Side-chain swaps in a minibinder against Low Calcium Response Protein H

The target is Low Calcium Response Protein H from Similichlamydia.

Target sequence: MLENILSYLHPSESSAEQLRLLFRLFAEQDFSTQKDEQPPLPQDEIYEEFSQKLAQAIGLVYEKGVLFKDALGLSEENMEAFYAWGFQLFEKKQFSEAFQLFNILVILDPIQWKYRYALATTLHRQKNYKDAVKAYLMSVMLEPARYIPLPHYHAADCYIQMQDFCSAIVMLDLCMKHCDPDSSEHQIILERAEVLKKALEEKWSYPIKG

Starting binder: MSDDDLDELERLTVTKILLFAAFLVQKIRENPSLSGEEKEEKIEEAQDQAEWFIKRAVKFIRRLRR

Predicted starting complex, target first:
Amino acid sequence: MLENILSYLHPSESSAEQLRLLFRLFAEQDFSTQKDEQPPLPQDEIYEEFSQKLAQAIGLVYEKGVLFKDALGLSEENMEAFYAWGFQLFEKKQFSEAFQLFNILVILDPIQWKYRYALATTLHRQKNYKDAVKAYLMSVMLEPARYIPLPHYHAADCYIQMQDFCSAIVMLDLCMKHCDPDSSEHQIILERAEVLKKALEEKWSYPIKG
Amino acid sequence: MSDDDLDELERLTVTKILLFAAFLVQKIRENPSLSGEEKEEKIEEAQDQAEWFIKRAVKFIRRLRR
């Protein structure tokens, strides 16, 4: 998993040259990109500097087992800027791009629950319900809070979309168990979960009392 | 190349572009010659650049599908 990503990112070839050629290729092949809005190409020295920093960071991850963000020297401010960028894309309904941003954040910090939750909501909007459920549940496992109802509620919706009503009901039960009785916000979620569960039980036909 | 290989290429290419963008943002934030306003402007430019290249890289790679 992480090993596969790090193996790809290892500069076994000139990663700086590859990135430079990629940017030049796309800038030159799109004739509409000759307009004033085409971004300038980075200077050649930047690509080599990046490649060296990436190689050093990958070495640190393998040698010391630190998080990739720490190996790259990314500050909390840098990470928050990337997180905000991902949400800007999400708000513009650019879910493919938002997914790519949140997925990078998970690679950089795989134990931060909010990145997996953001990834899950993006997958959910893309209708990738199977992977969205996995990401929601991972975010719960990483979350330190006592009461975490929303990821379970959203996972239930994903199971409903996949027509796995048994799993959906289990998720709604977990959602209600994770509602803080002293939170008015959570009481709204709890009521919605109860209504949805009853609707599923009626539609799914549980003739237990027949 | 198989469609699974092309999906992997797309994901890995986008990853590299975004890590490069993270590197550029870090250099901008660490530049003592830039005001706070100049930093914000250049960071937005770096983000726009990354989105521009990602969009074209994805379009190019998807044209390789059979």
């Amino acid at each position: 998993m992480l090993e596969n990503i790090l193996s790809y990112l290892h500069p076994s070839e000139s990663s700086a040259e590859q990135l430079r050629l990629l940017f030049r290729l796309f800038a030159e092949q799109d004739f509409s990109t000759q307009k004033d809005e085409q971004p300038p190409l980075p200077q050649d020295e930047i690509y080599e500097e990046f490649s060296q920093k990436l190689a050093q960071a990958i070495g640190l991850v393998y040698e010391k087992g630190v998080l990739f963000k720490d190996a790259l020297g990314l500050s909390e401010e840098n990470m928050e800027a990337f997180y905000a960028w991902g949400f800007q894309l999400f708000e513009k309904k650019q879910f493919s791009e938002a997914f790519q941003l949140f997925n990078i954040l998970v690679i950089l910090d795989p134990i931060q629950w909010k990145y997996r939750y953001a990834l899950a909501t993006t997958l959910h909007r893309q209708k990738n319900y199977k992977d969205a459920v996995k990401a929601y549940l991972m975010s719960v496992m990483l979350e330190p809070a006592r009461y975490i109802p929303l990821p379970h509620y959203h996972a239930a919706d994903c199971y409903i979309q996949m027509q796995d009503f048994c799993s959906a009901i289990v998720m709604l039960d977990l959602c209600m168990k994770h509602c803080d009785p002293d939170s008015s916000e959570h009481q709204i979620i709890l009521e919605r979960a109860e209504v949805l569960k009853k609707a599923l039980e009626e539609k799914w036909s549980y003739p237990i009392k027949g | 190349m198989s469609d699974d290989d092309l999906d992997e290429l797309e994901r890995l290419t986008v990853t590299k572009i975004l890590l490069f963008a993270a590197f550029l943002v870090q250099k901008i934030r660490e530049n003592p010659s830039l005001s706070g306003e100049e930093k914000e402007e250049k960071i937005e430019e770096a983000q726009d650049q990354a989105e521009w290249f990602i969009k074209r890289a994805v379009k190019f790679i998807r044209r390789l599908r059979r």

All structures here are models, so every effect on binding is a prediction, not a measurement.

The first mutant, Phe23Arg/Ala57Ser, has much weaker predicted binding than the starting binder, our working design. Binder Phe23, on the first helix, lies against target Ile46, Glu49, Phe50 and Lys53, while Ala57, on the second, touches target Phe26. Both swaps put polar groups into greasy contacts, a plausible cost, but the mutant cannot be placed reliably enough to confirm it.

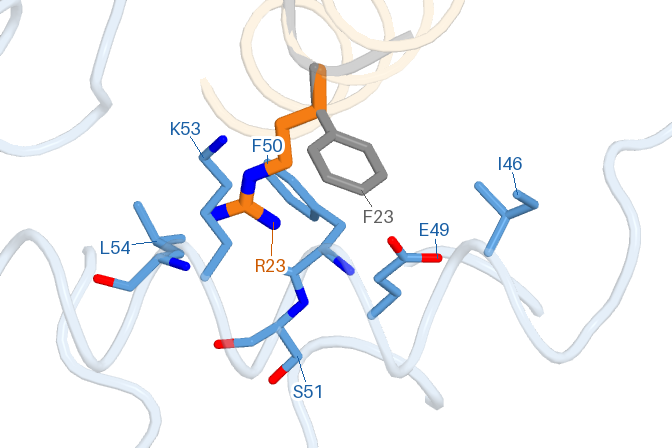
Phe23Arg overlaid on the earlier pose near target Ile46, Glu49, Phe50 and Lys53, with the old side chain gray, the new one orange and target residues blue. Only one of the repeated predictions is pictured each time, with dashes for its possible hydrogen bonds; the text counts only contacts that most of the models share.

With Glu10Asp/Leu19Val/Arg29His, predicted binding is reduced. Binder Glu10 only grazes target Gln100, but binder Leu19 rests on target Phe50 and Phe68, and Arg29 forms a salt bridge to target Glu77 and a hydrogen bond to Asn78. The shorter replacements may fall short of these partners, though the mutant's position is uncertain.

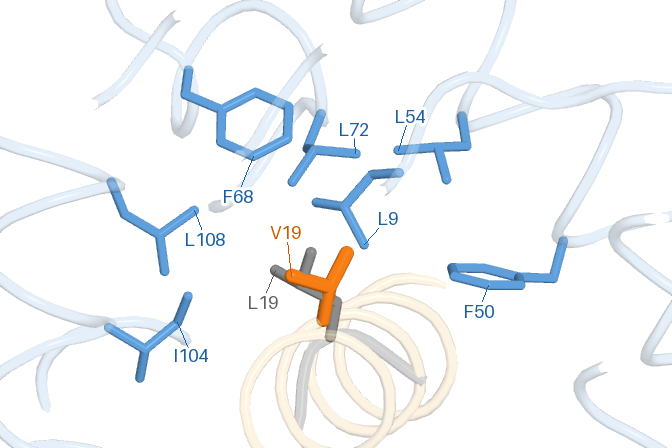
Leu19Val with target Phe50, Leu54, Phe68 and Ile104.

Thr13Tyr/Arg56Trp sharply reduces predicted binding and leaves no trustworthy complex. Binder Thr13 sits against target Leu22, and Arg56 lies along target Phe26 while pairing with Asp30. Tryptophan cannot form that salt bridge, and either new ring could crowd the interface.

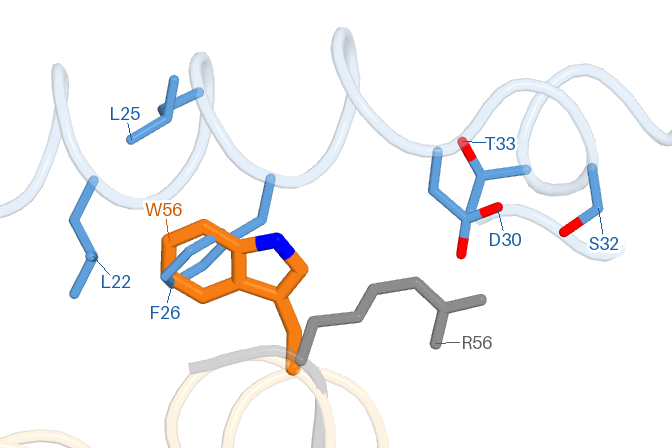
Arg56Trp overlaid on the earlier pose near target Phe26 and Asp30.

For Leu18His/Arg29Tyr/Gln49Tyr, predicted binding is far weaker, with no clear docking position. Binder Leu18 nestles among target Trp85, Gln100, Leu101 and Ile104, a mostly nonpolar site that probably suits histidine poorly. The mutant also gives up Arg29's charge and Gln49's amide, which hydrogen-bonds to the backbone of target Pro40, so no single swap can be blamed.

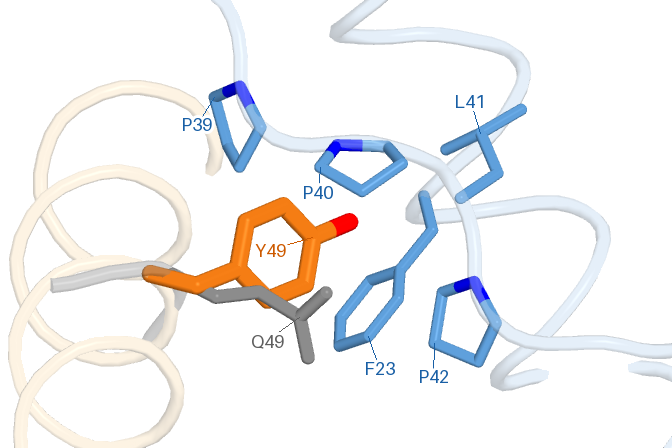
Gln49Tyr overlaid on the earlier pose beside target Pro39, Pro40 and Pro42.

Leu18Val/Phe23Trp/Phe53Glu also brings a large drop in predicted binding. Valine shortens the binder's reach toward target Leu101, tryptophan enlarges the ring beside target Phe50, and glutamate puts a charge where binder Phe53 meets target Phe23 and Leu41. Burying that charge looks costly, but there is no dependable model to check.

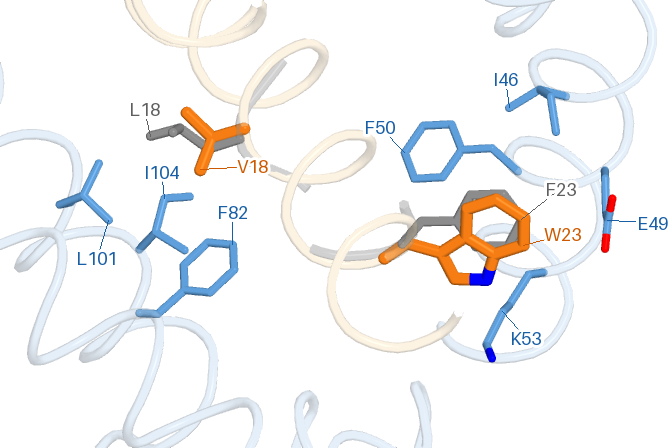
Leu18Val and Phe23Trp overlaid on the earlier pose near target Phe50, Lys53, Leu101 and Ile104.

Lys27Tyr/Trp52Val makes predicted binding much weaker, and the binder's placement becomes doubtful. Binder Lys27 lies over target Ile46 and pairs with Glu49, while Trp52 spans target Phe26, Ala27, Gln38 and Pro39. Tyrosine lacks the charge, and valine is probably too small to cover that surface.

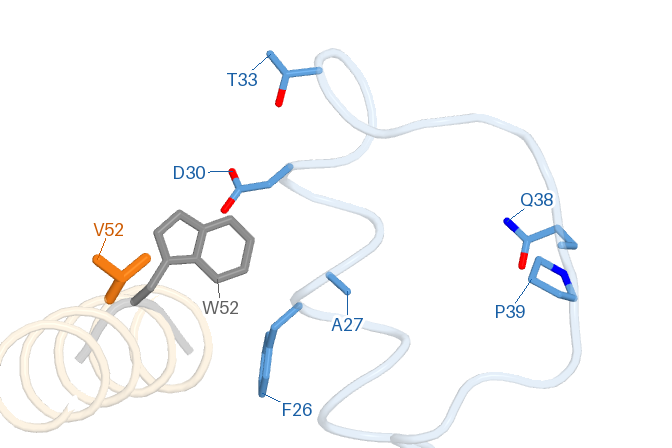
Trp52Val with target Phe26, Ala27, Gln38 and Pro39.

In Leu19Met/Ala22Lys/Phe53Tyr, predicted binding is greatly reduced. Methionine and tyrosine are fairly conservative changes, whereas lysine puts a long, charged chain where the binder's small Ala22 meets target Phe82. That makes it the natural suspect, although the swaps come together and yield no reliable structure.

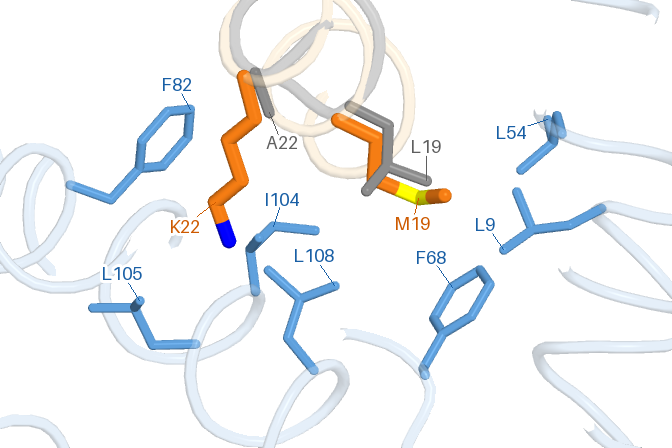
Leu19Met and Ala22Lys overlaid on the earlier pose near target Phe68, Phe82 and Ile104.

Phe23Val/Arg56Leu gives far weaker predicted binding, again without a convincing complex. Valine offers target Phe50 much less surface than the ring does, and leucine cannot pair with target Asp30. Staying hydrophobic at binder position 23 may not be enough. No mutant so far displaces the starting binder.

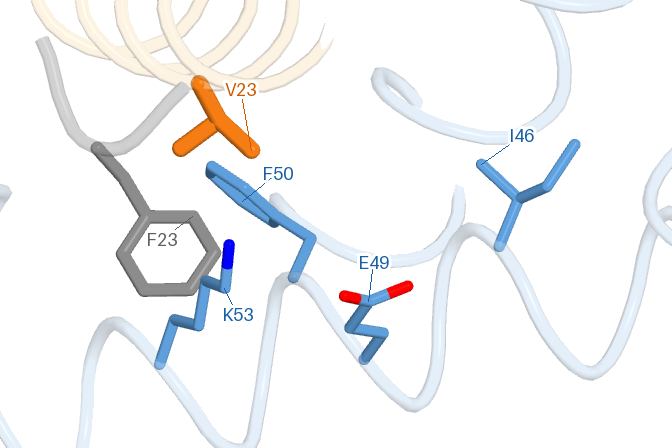
Phe23Val with target Ile46, Glu49, Phe50 and Lys53.

With Thr15Ile/Lys59Leu, predicted binding is improved, and this becomes the working design. Binder Thr15 touches only target Ile104, whereas isoleucine also reaches Ile5 and Ile107. Lys59 has no lasting partner, but leucine there finds target Phe31. Nearby, binder Arg56 gains hydrogen bonds to the backbone of target Phe26 and Gln29, while binder Lys16 loses one to target Gln18. Both swaps add nonpolar contact, which probably explains the gain, though their shares cannot be separated.

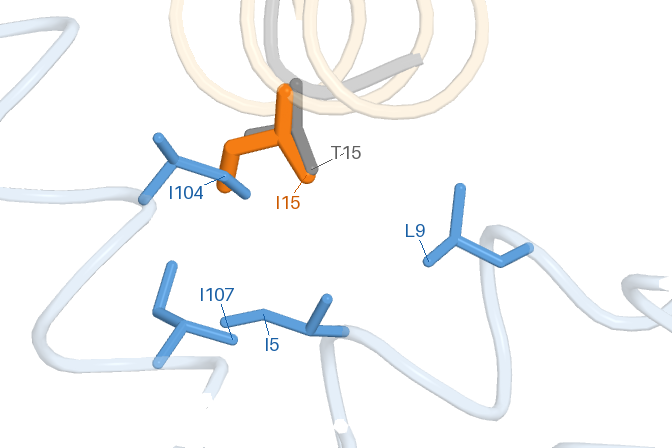
Thr15Ile with target Ile5, Leu9, Ile104 and Ile107.

Glu8Asn/Lys16Phe/Val58Lys makes predicted binding stronger again, and all three swaps are carried forward. Binder Lys16 lies along target Tyr8, Leu9 and Leu19; phenylalanine keeps the last of these and turns to Phe50 and Leu54. Binder position 8 stays clear of the target and position 58 only brushes it. An aromatic ring replacing a charge in oily surroundings is therefore the likeliest cause, though it is not tested alone.

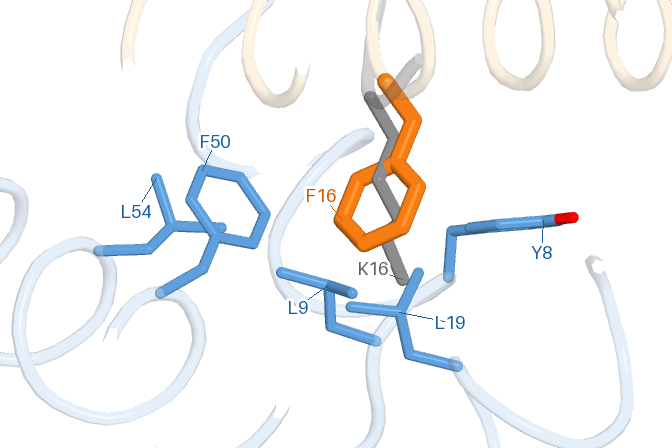
Lys16Phe with target Tyr8, Leu9, Leu19, Phe50 and Leu54.

For Ile15Val/Leu18Ala/Arg56Tyr, predicted binding falls steeply and no position is well supported. The first two swaps trim binder side chains that share target Ile104, presumably leaving gaps. Tyrosine is also unlikely to reproduce Arg56's hydrogen bonds, which now go to the backbone of target Phe26, Ala27 and Gln29.

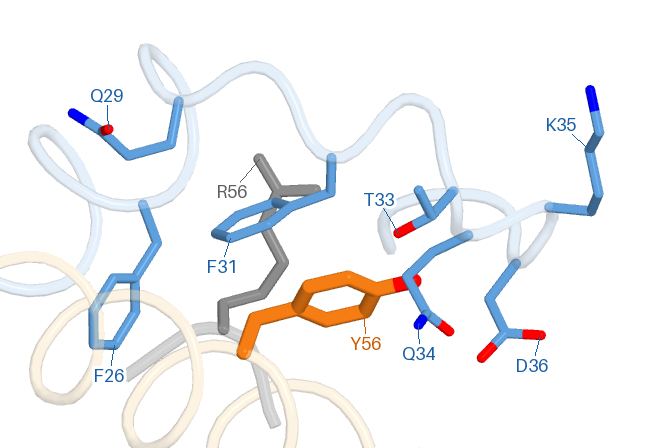
Arg56Tyr with target Phe26, Gln29 and Phe31.

Leu18Ala/Ala21Ser/Ala57Val likewise has much weaker predicted binding and an unresolved fit. Binder Ala21 scarcely meets target Phe82, and valine at 57 may crowd target Phe26. Alanine at 18 would largely empty the site by target Trp85 and Leu101. Every mutant lacking Leu18 has fared badly, which suggests it matters, although each carries other swaps.

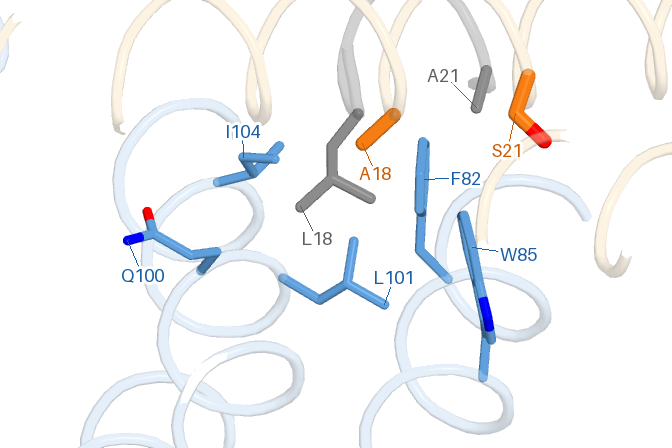
Leu18Ala and Ala21Ser with target Phe82, Trp85, Leu101 and Ile104.

Asp5Glu/Leu12Glu/Arg29Leu improves predicted binding and becomes the working design. Binder position 5 stays off the interface, and Glu12 touches target Ile5 just as leucine does. Leu29 still rests on target Glu77 and Asn78 but gives up the salt bridge, while binder Ala50 regains contact with target Trp85. These contacts do not readily explain the gain, but they show that the salt bridge is dispensable here.

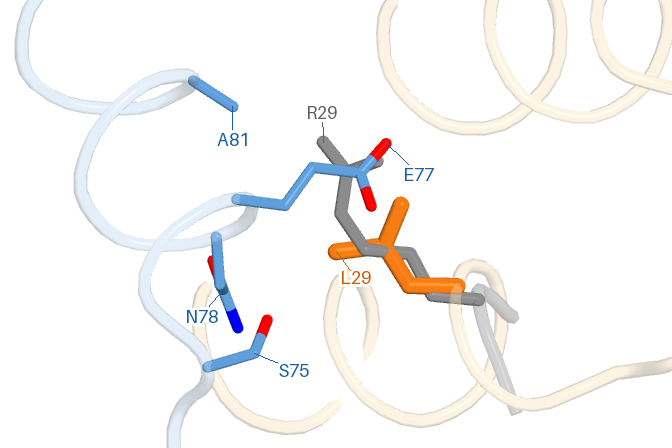
Arg29Leu with target Ser75, Glu77, Asn78 and Ala81.

With Ala22Tyr/Phe53Leu, predicted binding is much reduced. Binder Ala22 touches target Leu74 and Phe82, and tyrosine extends to Met79, Ile104 and Leu108 as well. Leu53 keeps target Phe23 but loses Phe26 and Leu41. The extra contacts at 22 may reflect crowding, or the loss at 53 may simply outweigh them.

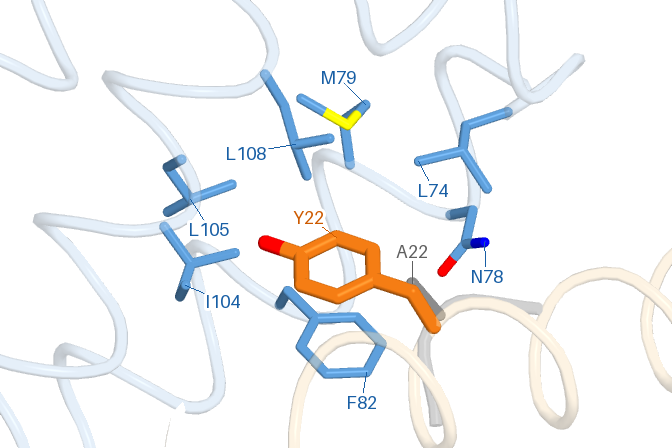
Ala22Tyr with target Leu74, Met79, Phe82, Ile104 and Leu108.

Arg11Tyr/Ala22Ile/Leu29Asn leaves predicted binding far weaker than the working design's. Binder Tyr11 settles against target Met1 and hydrogen-bonds to Asn103, where arginine hardly engages. But Ile22 finds no new partners and loses alanine's backbone hydrogen bond to target Asn78, and Asn29 lets go of Glu77 and only skims Asn78. Binder Ile15 also slips off target Ile107, and binder Leu19 off Phe68 and Ile104. One reading is that the bulkier residue at 22 unseats the helix.

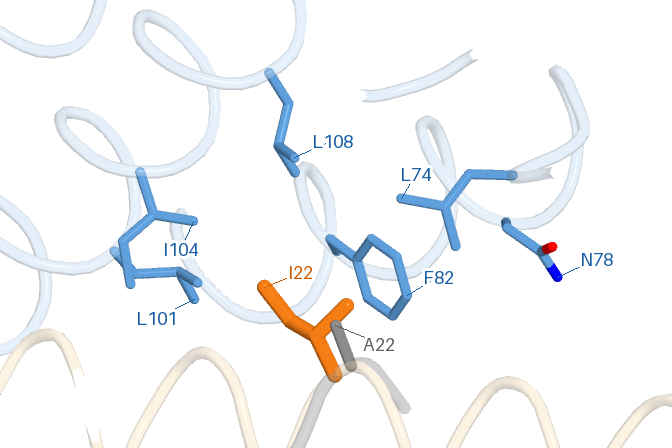
Ala22Ile with target Leu74, Asn78 and Phe82.

The best design overall carries Asp5Glu/Glu8Asn/Leu12Glu/Thr15Ile/Lys16Phe/Arg29Leu/Val58Lys/Lys59Leu. Its predicted binding is much stronger than the starting binder's, and its interface is modeled with confidence.

Final binder: MSDDELDNLERETVIFILLFAAFLVQKILENPSLSGEEKEEKIEEAQDQAEWFIKRAKLFIRRLRR

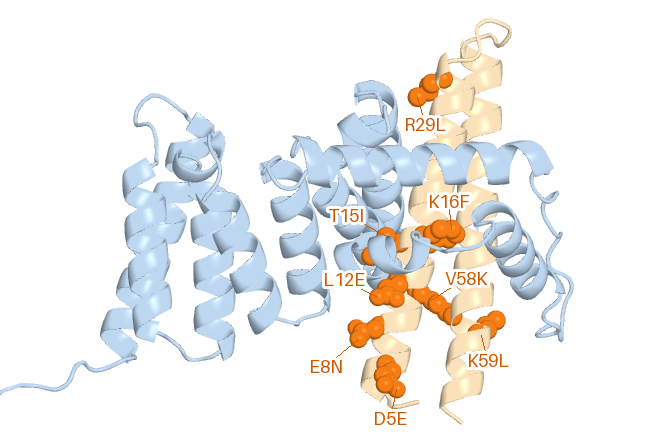
The final complex, with the target pale blue, the binder pale orange and the side chains changed from the start as orange spheres.

The predictions favor a broad hydrophobic face on the binder's first helix: Ile15 and Leu18 around target Ile104, and Phe16, Leu19, Phe20 and Phe23 around target Phe50. Position 22 seems best kept small, since every mutant enlarging it fares much worse, and leucine serves at 29 without a charge. On the second helix, they favor aromatic Trp52, Phe53 and Phe60 against the target surface formed by Phe23, Phe26 and Pro39, with a small Ala57 beside target Phe26 and a nonpolar Leu59 on target Phe31. The polar contacts worth keeping appear to be binder Lys27 with target Glu49 and binder Arg56 with the target backbone. Because swaps are always combined, these preferences are inferences, but the models argue against shrinking the large hydrophobic side chains, putting charges in place of binder Phe23 or Phe53, and adding bulk where an alanine already fits.